A nanobody against a bacterial DUF4032 domain-containing protein

The target was a bacterial DUF4032 domain-containing protein, or possibly one domain of it, and the binder was a 116-residue nanobody. All structures and binding effects were computed rather than measured, and may be mistaken.

Target sequence: MDQNNFRELLQDKRVIEEINKHLWIESQKAGYSIGIEQATEEWLRLYAVGWMKYNMPEKYKQLTKKKPKRKSSSKK

Starting nanobody: QLQLVESGGGLVQAGGSLRLSCTASGSGYDMGWFRQGPGKEREFVAVILRSDGATYYVDSVKGRFTISRDNAKNTLYLQMNSLKSEDTAVYYCAALENSPFSKLYWGKGTRVTVSS

Here is the predicted structure of the unmutated complex.
């Protein structure tokens, strides 16, 4: 994962909401606070790509490296 | 040790409203609500952050439930409107810090029963 892609995610209020919900849910299962740093790492590792597929489709396409820039030099 | 005491649960008809309270013995925590329905696992309902008062909800309660807090009274609230039978559960107050391995505190719960 490119850290620049994660930087943009962490500026999105919807992502911050998901990470805070993850913190509470996983801390409840653990019986103690896992902390925001662990919750962020876990959410990015487990859920970020799937979330981007539906909520940031252009960034998702860049992450999969399937699309070169659209320009006249395309091999198509 | 932080103590959390919930109150305000009861029997209510579908479409009705209820307000839950949770009095805390101290301050300095993010606070929230979980619930556990019959035969179900405990699920996240809502949280309010200590730092900026930001609130987050499970999707099934958005627009119906409002979490709030009175810092002077160390009291957390959950206003529950447009109640549905699937909201029937024991509701738990919870408190945590963002620091890793900090204690997660729980109240004993207050029962909400929504009749159709």

Numbering is sequential along each chain and follows no antibody scheme.

The starting design sat against a target helix and the loop after it. Nanobody residues Asp30, Phe34, Phe44, Val47, Ala94 and Leu96 surrounded target Trp24, while the nanobody's Phe34, Arg42 and Trp106 met target Gln28. Earlier in the helix, target Glu17 touched nanobody Tyr56 and formed a salt bridge with nanobody Lys62. The nanobody's third binding loop followed the target loop, hydrogen-bonding to its Ser33. Each variant was compared with its parent, the best design at that point.

1. The Asp30Ile and Tyr56Phe variant was estimated to have lower affinity than the parent. Asp30 had rested on target Trp24, and Tyr56 on target Glu17 and Asn20. Both mutations removed polar groups, and the tyrosine hydroxyl may have suited its polar neighbours. The variant could not be placed reliably, so its own contacts were unknown.

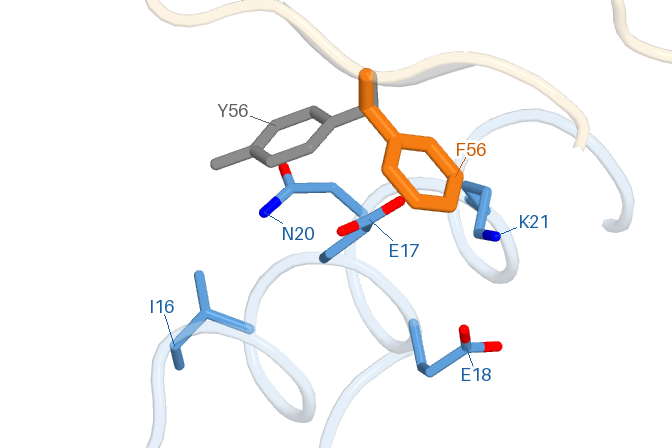
Tyr56Phe on the parent's pose, with the old side chain gray, the new one orange, and target residues including Glu17 and Asn20 blue. Each close-up shows one of several predicted models, with close polar atoms joined by dashes; the text counts only contacts that most of the models share.

2. Following Asp30Asn and Gly32His, the nanobody was predicted to bind far less tightly. Asp30 had lain against target Trp24, which Gly32 only grazed. No dependable pose emerged, but a histidine ring in place of glycine may have taken space that the tryptophan needed.

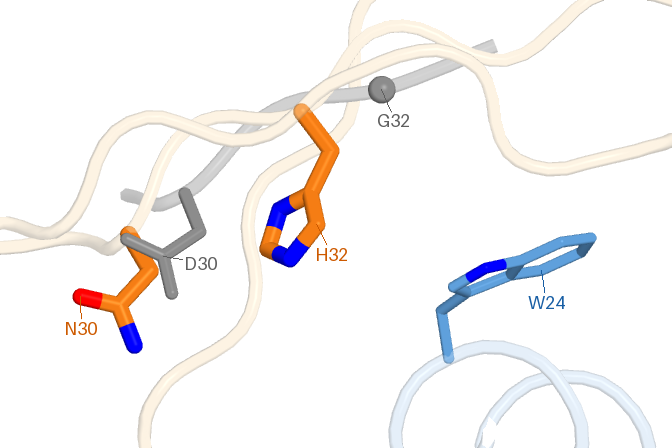
Asp30Asn and Gly32His beside target Trp24.

3. The variant carrying Asp30Tyr and Ala94Tyr was modelled as a much weaker binder. Both original residues had touched target Trp24 with short side chains. Two added rings could have overfilled that site, although their placement remained uncertain.

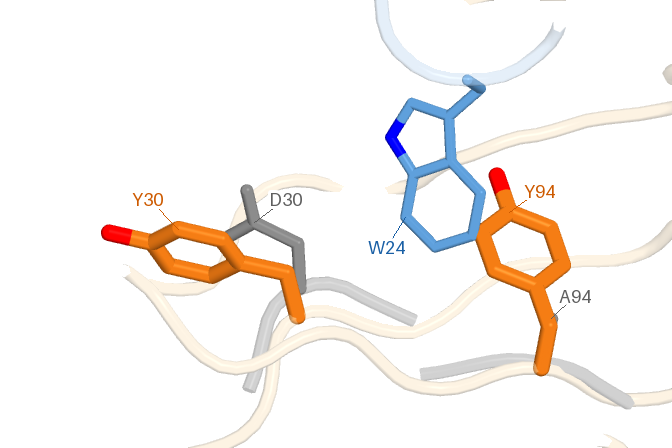
Asp30Tyr and Ala94Tyr on the parent's pose, with target Trp24.

4. With Gly32Ala and Leu104Arg, binding was expected to weaken sharply. Gly32 had bordered target Trp24, and Leu104 had lain against target Ser27 and Tyr32. The variant had no settled pose. Crowding by the added methyl group and partial burial of the arginine's charge were both plausible causes.

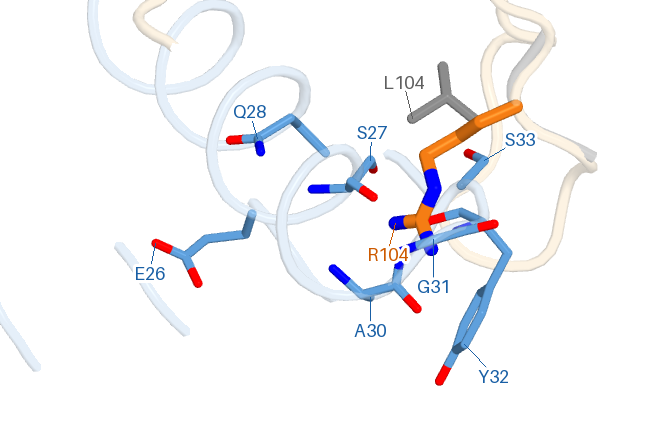
Leu104Arg on the parent's pose, near target Ser27, Gln28 and Tyr32.

5. The estimated affinity of the Phe101Ile and Leu104Met variant was higher than the parent's. Ile101 kept the phenylalanine's contact with target Tyr32 and its main-chain hydrogen bond to target Ser33. Met104 retained target Ser27 and Tyr32 and also reached Trp24 and Gln28, although nanobody Pro100 loosened from target Gly35. The flexible, unbranched methionine may have fitted the helix better, but neither mutation was tested alone. Both were carried forward in the new parent.

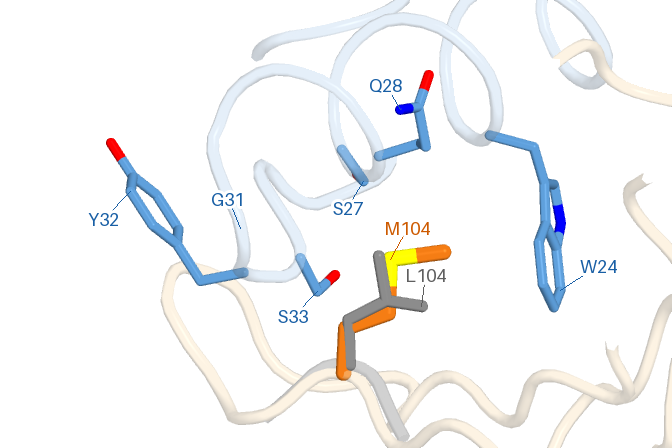
Leu104Met among target Trp24, Ser27, Gln28 and Tyr32.

6. After Gly32Phe and Pro100Leu, predicted binding was far weaker. Gly32 had been just within reach of target Trp24, and Pro100 had skimmed target residues Ser33 to Gly35. No reliable arrangement was found. Phenylalanine may have obstructed the tryptophan, or losing proline may have relaxed the nanobody's loop.

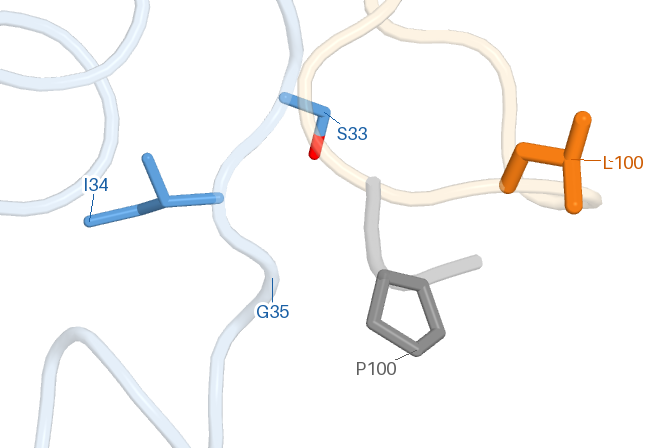
Pro100Leu on the parent's pose, beside target Ser33, Ile34 and Gly35.

7. Leu49Ile with Ala95Leu gave a much weaker binder in the calculations. Leu49 had made only glancing contact with target Asn20, as had Ala95 with target Trp24. These slight contacts did not explain the loss, and the variant offered no trustworthy pose.

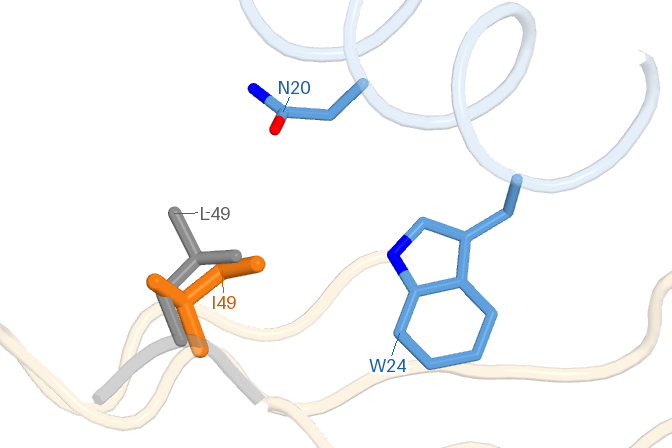
Leu49Ile with target Asn20 and Trp24.

8. When Val47Trp and Ile101Met were applied, the hold on the target was expected to weaken greatly. Val47 had touched target Trp24, while Ile101 had met target Tyr32 and Ser33. The new contacts were unresolved. Methionine could in principle keep the main-chain bond, making the bulk at position 47 the likelier difficulty.

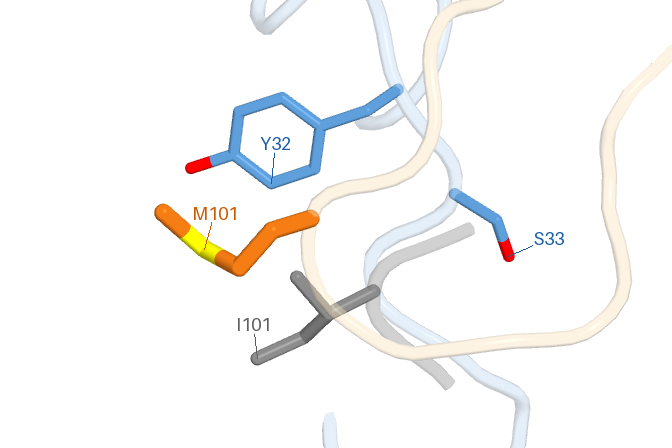
Ile101Met beside target Tyr32 and Ser33.

9. For Gly32Ile with Ser102Asn, affinity was estimated to lie far below the parent's. Ser102 had shared a backbone hydrogen bond with target Ser33, and Gly32 had brushed target Trp24. No clear pose resulted. Every replacement of Gly32 had fared badly, suggesting a need for space there, though each came with a second mutation.

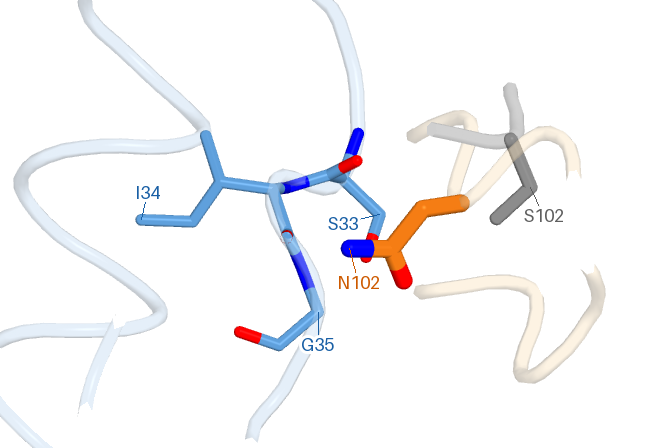
Ser102Asn on the parent's pose, with target Ser33, Ile34 and Gly35.

10. Following Val47Trp and Leu96Gln, the nanobody was predicted to bind much less tightly. Both original side chains had offered nonpolar surface to target Trp24, and Leu96 had also touched target Ser33. An oversized ring and a polar amide probably made a poorer lining, but the complex was too uncertain to confirm this.

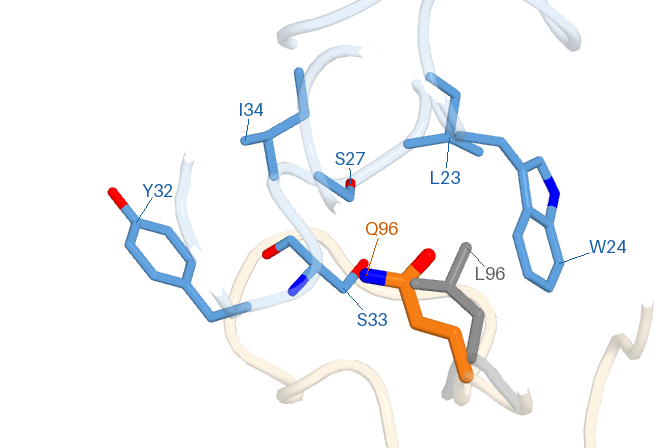
Leu96Gln on the parent's pose, near target Leu23, Trp24 and Ser33.

11. The Leu96Tyr and Ser99Lys variant was computed to be a far weaker binder. Leu96 had spanned target Trp24 and Ser33, whereas Ser99 scarcely met the latter. Although the variant could not be positioned with confidence, the larger tyrosine may have disturbed a close fit around the tryptophan.

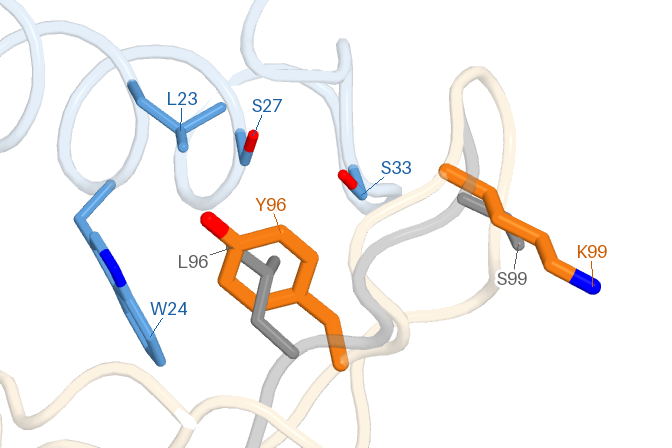
Leu96Tyr and Ser99Lys with target Leu23, Trp24, Ser27 and Ser33.

12. With Leu49Lys and Tyr56Phe, association was expected to weaken markedly. The modelled nanobody adopted a different pose. Position 56 left target Glu17 and Asn20 to rest on Gln28, and position 49 exchanged a faint contact with target Asn20 for one with Gln28. As in the first variant, losing the hydroxyl may have mattered, though the new charge could also have caused the shift.

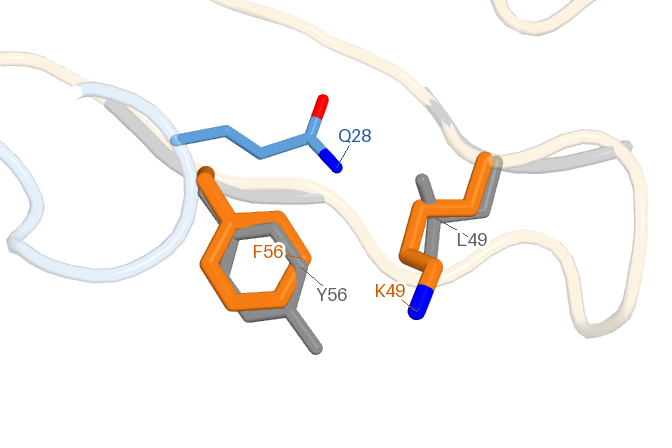
Tyr56Phe and Leu49Lys near target Gln28, with the parent laid onto the variant's pose.

13. The affinity of the Tyr56Arg and Leu96Ile variant was estimated to be much lower than the parent's. Tyr56 had rested on target Glu17 and Asn20, and Leu96 on target Trp24 and Ser33. Arginine might have paired with the glutamate, but no credible pose supported this. Loss of the ring, or altered branching at position 96, may have spoiled the packing.

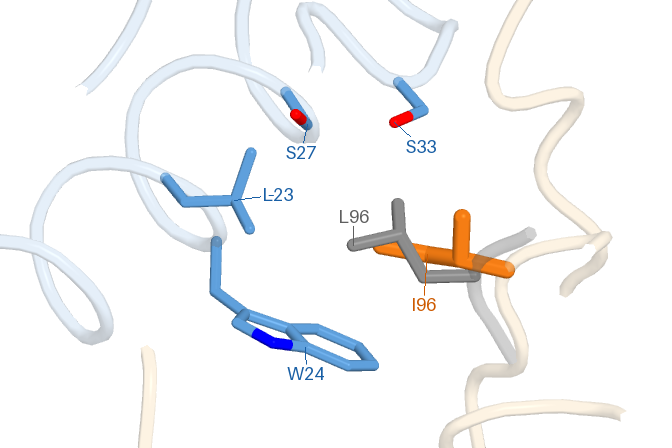
Leu96Ile on the parent's pose, near target Leu23, Trp24 and Ser33.

14. After Tyr56Arg and Ala94Leu, the nanobody was predicted to bind far more loosely. The ring against target Glu17 and Asn20 was again removed, and an alanine lightly touching target Trp24 was enlarged. The geometry was undetermined, but leucine, like tyrosine earlier, may have been too large for position 94.

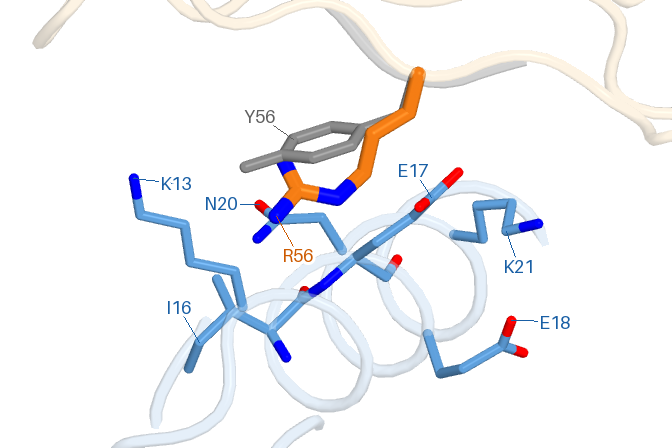
Tyr56Arg on the parent's pose, near target Glu17, Asn20 and Lys21.

15. Tyr56Ala with Met104Leu made a much weaker predicted binder. Alanine removed most of the side chain facing target Glu17 and Asn20. Leucine, in the starting design, had lacked methionine's reach to target Trp24 and Gln28. Packing may thus have suffered at both ends of the site, though no firm pose was obtained.

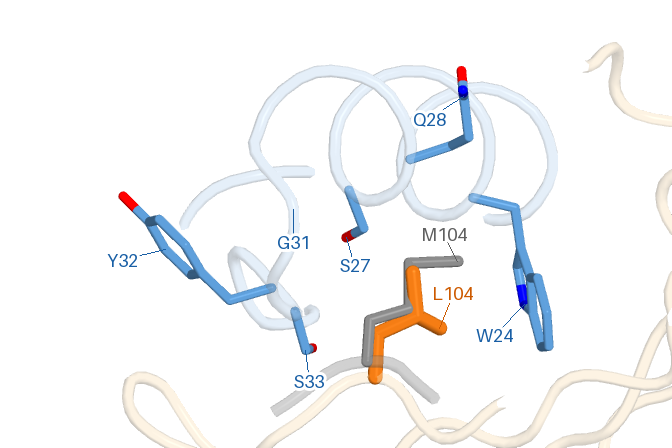
Met104Leu with target Trp24, Ser27, Gln28 and Tyr32.

16. When Asn98Ser and Ile101Gly were applied, binding was expected to strengthen. Asn98 had no consistent target contact in the parent, whereas Ser98 lightly touched target Ser33 and Gly35. Gly101 gave up target Tyr32 but kept the main-chain bond to Ser33. Nanobody Met104 also lost target Tyr32, while nanobody Pro100 regained target Gly35. The smaller residues may together have let the two loops settle against each other, and both were kept.

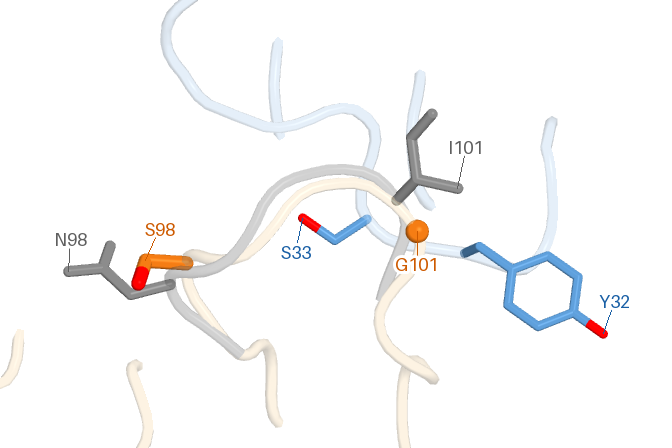
Ile101Gly and Asn98Ser beside target Tyr32 and Ser33.

Variant 16 was the best design overall, differing from the start by Asn98Ser, Phe101Gly and Leu104Met. It was predicted to bind far better than the starting nanobody, with moderate confidence in the modelled interface.

Final nanobody: QLQLVESGGGLVQAGGSLRLSCTASGSGYDMGWFRQGPGKEREFVAVILRSDGATYYVDSVKGRFTISRDNAKNTLYLQMNSLKSEDTAVYYCAALESSPGSKMYWGKGTRVTVSS

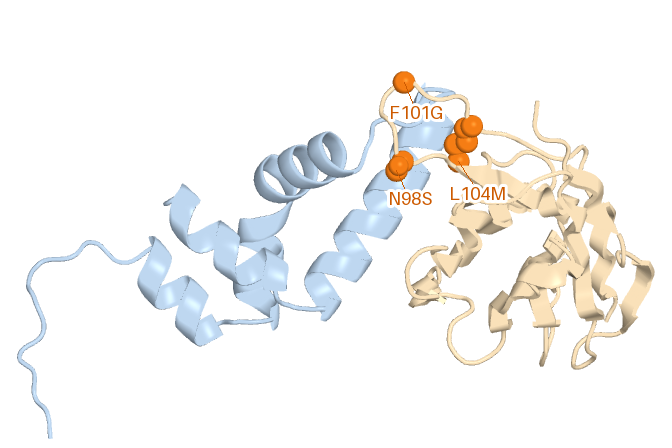
The final complex, with the target pale blue, the nanobody pale orange, and side chains differing from the start as orange spheres.

The predictions favored a largely nonpolar enclosure for target Trp24, formed by nanobody Phe34, Phe44, Val47, Leu96 and Met104 together with Asp30. Nanobody Phe34, Arg42, Met104 and Trp106 covered target Gln28. The polar stretch of the helix was matched by nanobody Tyr56 and by salt bridges from nanobody Lys62 to target Glu17 and nanobody Asp59 to target Lys21. At target Ser33, backbone hydrogen bonds from nanobody positions 97, 101 and 102 persisted, while packing on target Tyr32 appeared dispensable. The preferred combination had small residues at 98 and 101 and flexible methionine at 104. The predictions argued against enlarging nanobody Gly32, Val47 or Ala94 and against replacing Tyr56 or Leu96, although each of these cautions rested on paired mutations.